Substitutions in a nanobody designed against a RelE/ParE family toxin

The target is a type II toxin-antitoxin system RelE/ParE family toxin from Epilithonimonas sp.

Target sequence: MYIELSFQALQDIEEILEYYSRINQKLPTKFLERIEEAKSRIVNSELGFEIKYKTVRTVLLKQFPYHLHYVLKDDNIIIIAVLHSRINPKTYLY

Starting nanobody, numbered sequentially along the chain: QVQLQESGGGLVQPGGSLRLSCAASGTNSPILILGWYRQAPGKERELVASIYVTKTTKYAESVEGRFTISRDNVKNTLYLQMNSLKPEDTAMYYCRDEVRKSWGQGTQVTVSS

All structures and binding effects here are computed predictions, not experimental findings.

Q: Can N28R+L32P+Y52K in the nanobody be regarded as beneficial for engaging the target?

A: No, it is predicted to be very detrimental. Originally, binder N28 hydrogen-bonds to the backbone of target M1 and I3, binder L32 rests against target L32, I35 and E36, and binder Y52 covers target L17, P28 and L32. The variant cannot be placed reliably, and the blame cannot be divided among its substitutions.

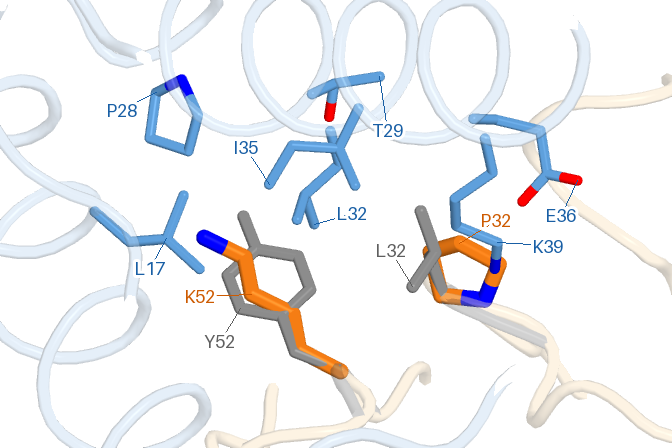
L32P and Y52K, laid onto the earlier pose near target L17, L32 and I35, with old side chains gray, new ones orange and target residues blue. Here and below, any dashes link polar atoms that lie close in one sampled model; the discussion ignores those that don't recur across predictions.

Q: Does V99T bind more tightly or more loosely than the running best?

A: Much more loosely, by prediction. Binder V99, in CDR3, lies against target E33 and E36, and no dependable pose emerges with threonine. Since the two residues are similar in size, the position probably needs a nonpolar surface against the glutamates' carbon stems.

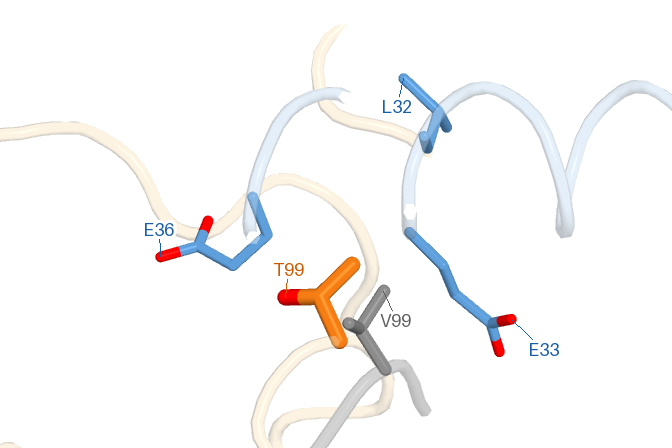
V99T beside target L32, E33 and E36.

Q: Does S29P+Y52F+V99R cost anything in binding?

A: Yes, a large loss is predicted, with no settled pose. Binder S29, in CDR1, touches target I3 and hydrogen-bonds to target K39. Proline removes its hydroxyl, but binder Y52 also loses a hydroxyl and binder V99 gives way to a charged residue, so any of them could be responsible.

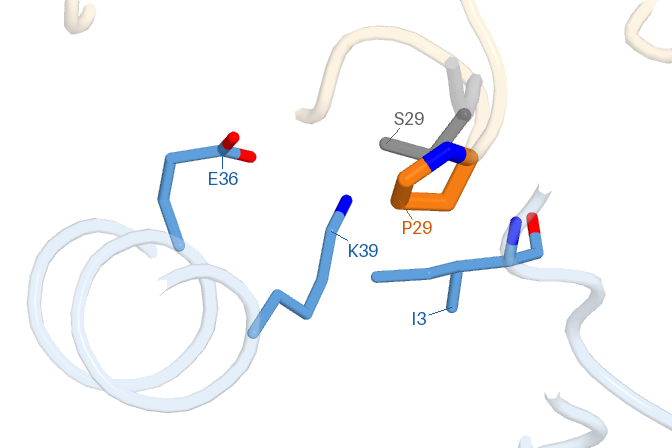
S29P, laid onto the earlier pose near target I3, E36 and K39.

Q: Rank T57A+R100K against the running best: which binds more strongly?

A: The variant is predicted to be stronger and becomes the running best. In CDR3, binder K100 keeps arginine's salt bridge to target E36 and also packs against that residue. Binder position 57 has no lasting target contact before or after. Lysine is thus the likelier contributor, though it is not tested alone.

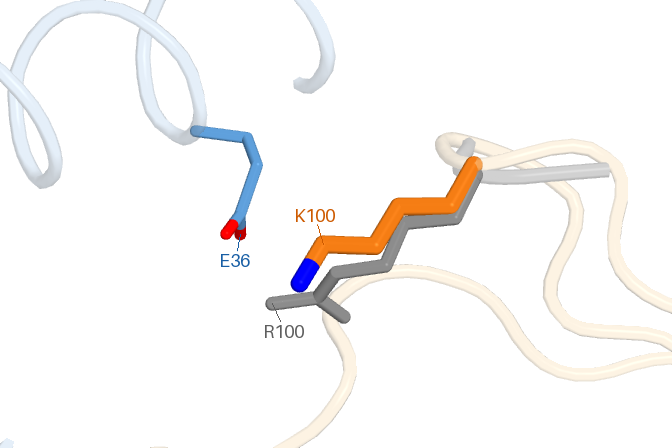
R100K beside target E36.

Q: Does T54D improve complementarity with the target?

A: No, modelled binding worsens sharply. Binder T54, in CDR2, sits against target I13 and E14. The variant's placement is uncertain, but a negative charge would plausibly be unwelcome between a hydrophobic residue and a glutamate.

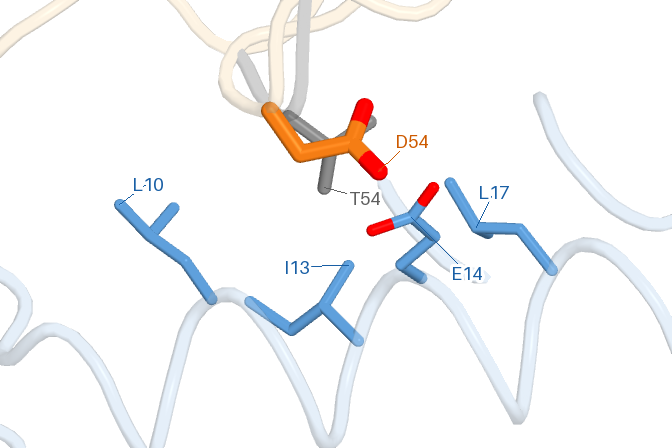
T54D, laid onto the earlier pose near target I13 and E14.

Q: Can T54F be regarded as beneficial?

A: No, it is predicted to be highly detrimental, and no trustworthy pose replaces threonine's fit against target I13 and E14. With both aspartate and phenylalanine failing, this site seems to prefer a small, uncharged side chain.

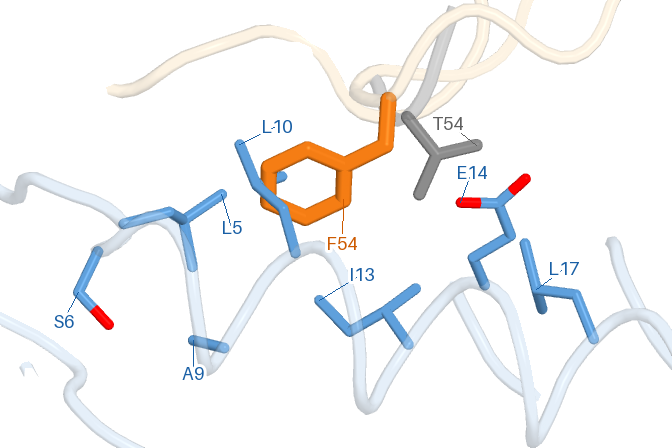
T54F, laid onto the earlier pose near target L10, I13 and E14.

Q: Does V53I+T54F bind more tightly or more loosely than the running best?

A: Far more loosely in the prediction, again without a reliable pose. Binder V53 makes hydrophobic contact with target L5 and L10. T54F already fails alone, so we learn only that isoleucine does not rescue it.

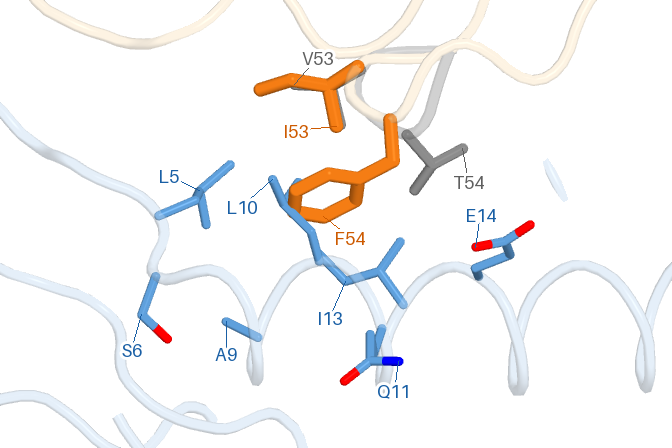
V53I+T54F, laid onto the earlier pose near target L5, L10 and I13.

Q: Does S29A cost anything in binding?

A: Yes, computed binding falls steeply. Alanine lacks serine's hydrogen bond to target K39 and only grazes target I3 and K39. Neighbouring binder N28 also loses its bonds to the backbone of target M1 and I3, suggesting that the serine hydroxyl holds this stretch of CDR1 in place.

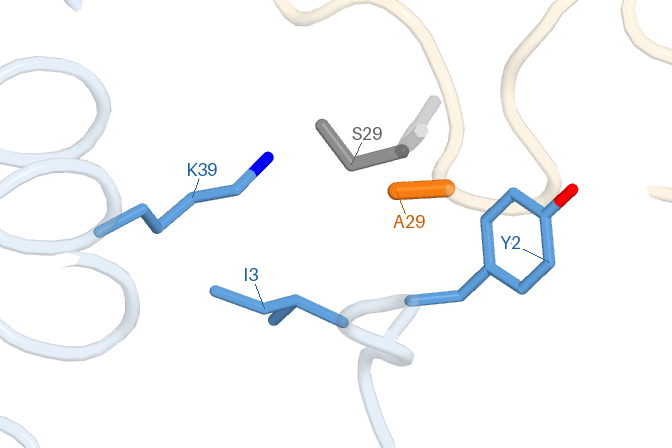
S29A beside target Y2, I3 and K39.

Q: Rank V99R against the running best: which binds more strongly?

A: The running best, by a wide predicted margin. Arginine might seem suited to target E33 and E36, which valine touches, yet the variant finds no convincing pose. Together with V99T, this suggests that compact nonpolar packing matters more here than opposite charge.

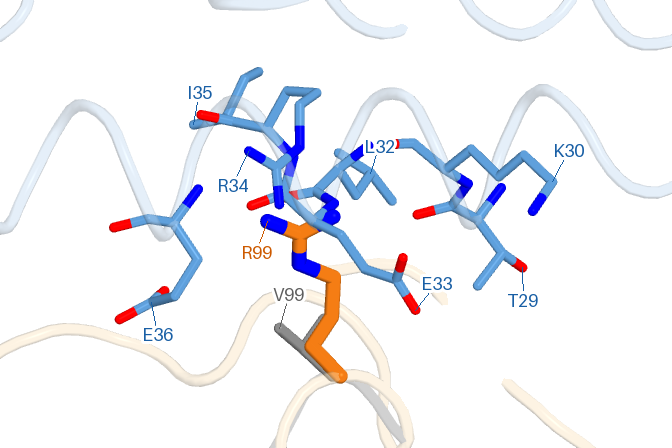
V99R, laid onto the earlier pose near target L32, E33 and E36.

Q: Does S29Y+T56N improve complementarity?

A: No, predicted binding worsens, and the nanobody docks differently. Binder residue 29 leaves target I3 and K39 for target E14, L17, E18 and P28, hydrogen-bonding to E14. Binder residue 56, which only brushed target E14, now hydrogen-bonds to target K39 and the backbone of target I3. Tyrosine may simply not fit where serine sat.

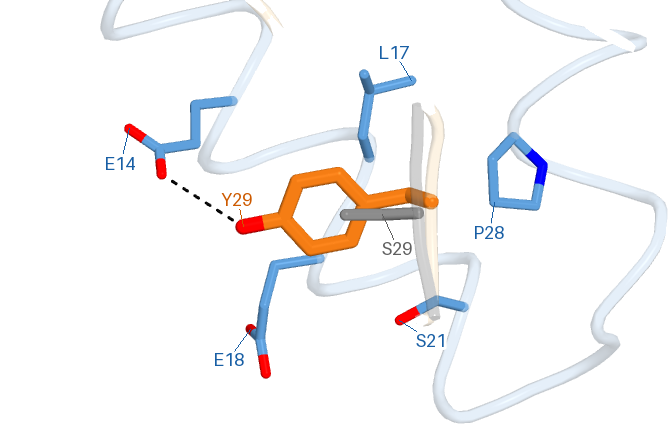
S29Y near target E14, L17, E18 and P28, with the old binder laid onto the new pose.

Q: Can T27Y be regarded as beneficial?

A: Yes, it is predicted to help, and it joins the running best. In CDR1, threonine has no persistent target contact, while tyrosine lightly touches target Y2. Meanwhile binder K100 loses its packing against target E36 but keeps the salt bridge. These contacts do not clearly explain the gain.

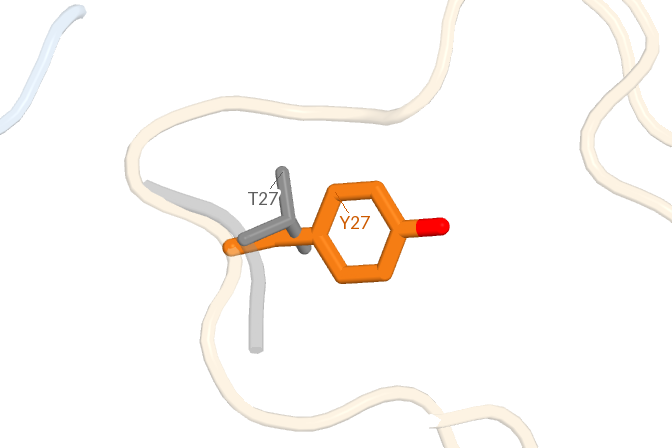
T27Y, with no target residue near enough to be drawn.

Q: Does L32Y+K100V bind more tightly or more loosely than the running best?

A: Much more loosely, as modelled, and the pose shifts. Binder residue 32 still meets target L32 but trades target I35 and E36 for I13 and L17. Binder V100 cannot form the salt bridge to target E36 and merely skims target T29. CDR2 gains contacts with target L10 and E14, while binder N28 and S29 lose their hold on target Y2 and I3. Either substitution could drive this rearrangement.

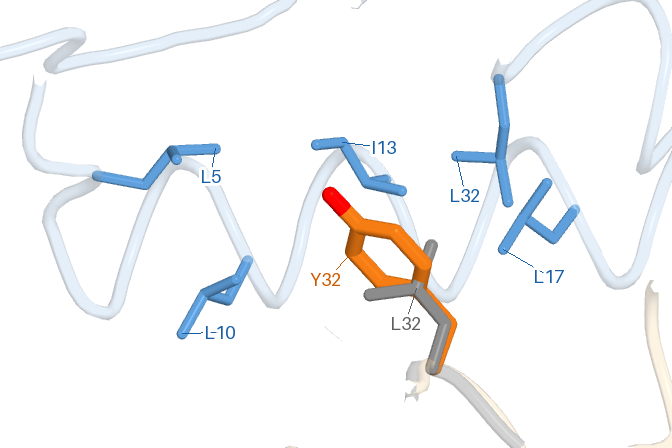
L32Y near target I13, L17 and L32, with the old binder laid onto the new pose.

Q: Does N28S+L32K+Y52H cost anything in binding?

A: Yes, the predicted cost is heavy, and the pose is unresolved. Binder N28 lies along target Y2 and I3, while binder L32 and Y52 cover a largely hydrophobic patch around target L32. Burying lysine there is probably unfavorable, though its effect is not isolated.

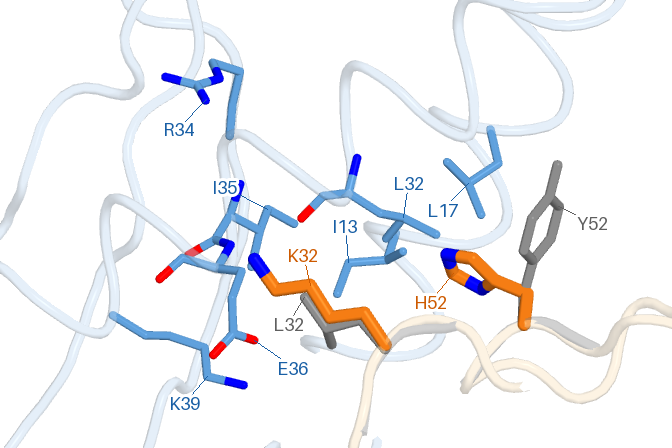
L32K and Y52H, laid onto the earlier pose near target L17, L32 and I35.

Q: Rank T56K against the running best: which binds more strongly?

A: Neither; their predicted binding is about equal, so T56K is not kept. Threonine has no stable target contact here, whereas lysine forms a salt bridge with target E18. Binder Y52 loses contact with target P28, which may offset any benefit.

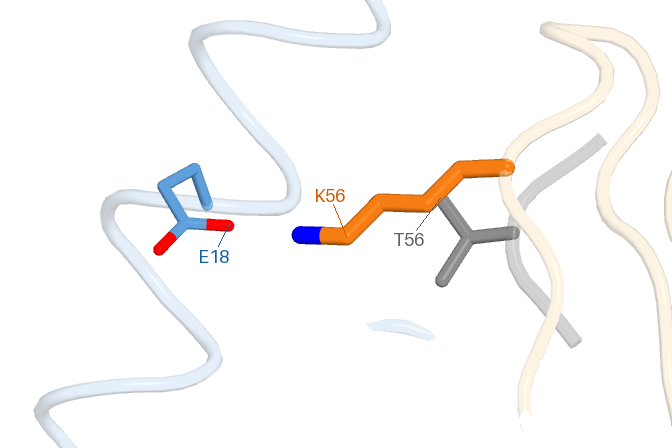
T56K beside target E18.

Q: Does S29H improve complementarity?

A: No, computed binding becomes far worse, with no credible pose. Histidine can form hydrogen bonds but is probably too bulky for serine's place by target I3 and K39. Given the alanine result, the position appears to need both small size and a hydroxyl.

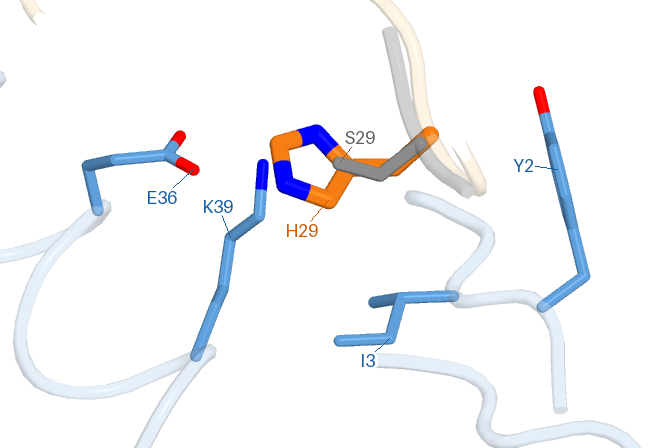
S29H, laid onto the earlier pose near target I3 and K39.

Q: Can I31P+I33L+E98D be regarded as beneficial?

A: Yes, predicted binding improves, and all three are carried forward. Binder L33 keeps isoleucine's contacts with target T29 and L32, binder D98 newly grazes target T29 and E33, and binder position 31 still makes no lasting contact. Elsewhere, binder V99 gains packing against target L32 and binder K100 regains it against target E36, while binder N28 loses it against target Y2. The loops may settle more favorably, but no single substitution can be credited.

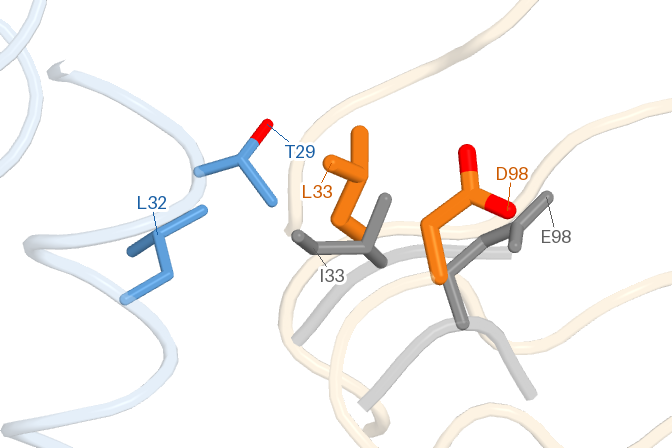
I33L and E98D near target T29 and L32.

Q: Does L32F+Y52R bind more tightly or more loosely than the running best?

A: Far more loosely, by prediction, and its placement is unreliable. Binder L32 and Y52 share the surface formed by target L17, P28, L32, I35 and E36. A larger ring and a new charge could each disturb that mostly nonpolar fit.

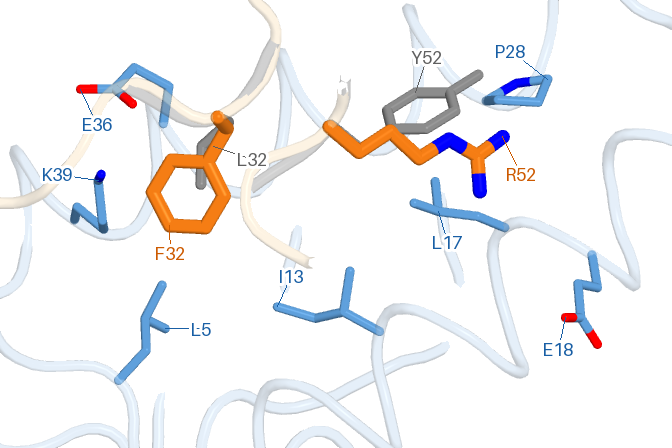
L32F+Y52R, laid onto the earlier pose near target L17, P28 and E36.

The best design overall carries T27Y+I31P+I33L+T57A+E98D+R100K. It has a confidently modelled interface and is predicted to bind far better than the starting nanobody.

Final sequence: QVQLQESGGGLVQPGGSLRLSCAASGYNSPPLLLGWYRQAPGKERELVASIYVTKTAKYAESVEGRFTISRDNVKNTLYLQMNSLKPEDTAMYYCRDDVKKSWGQGTQVTVSS

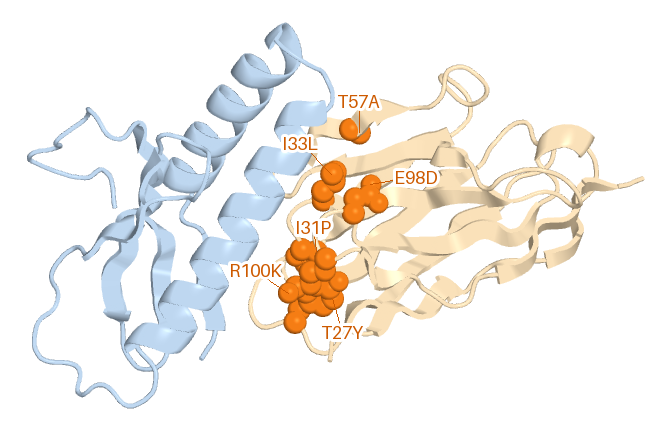
The final complex, with the target pale blue, the binder pale orange and side chains that differ from the start as orange spheres.

The predictions favor a binder that covers the hydrophobic faces of this target's helices. Binder L32, L33, Y52 and V99 surround target L32, and binder V53 meets target L5 and L10. Binder position 99 does best compact and nonpolar, and position 54 small and neutral, with threonine finally touching target L10, I13 and E14 and hydrogen-bonding to E14.

Around that core, the predictions favor serine at binder position 29, bonded to target K39, with binder N28 pairing backbone to backbone with target I3. They also favor a positive side chain at binder position 100, facing target E36. In the final model, binder T56 hydrogen-bonds to target E14 and binder K101 forms a salt bridge with target E33. The predictions argue against bulk at binder positions 29 and 54, loss of the hydroxyl at 29, an acid at 54, and polar or charged residues at 99. Replacing binder L32 or Y52 also looks risky, although that evidence comes only from combined substitutions. The predicted gains come from conservative or peripheral substitutions that preserve the core's chemistry.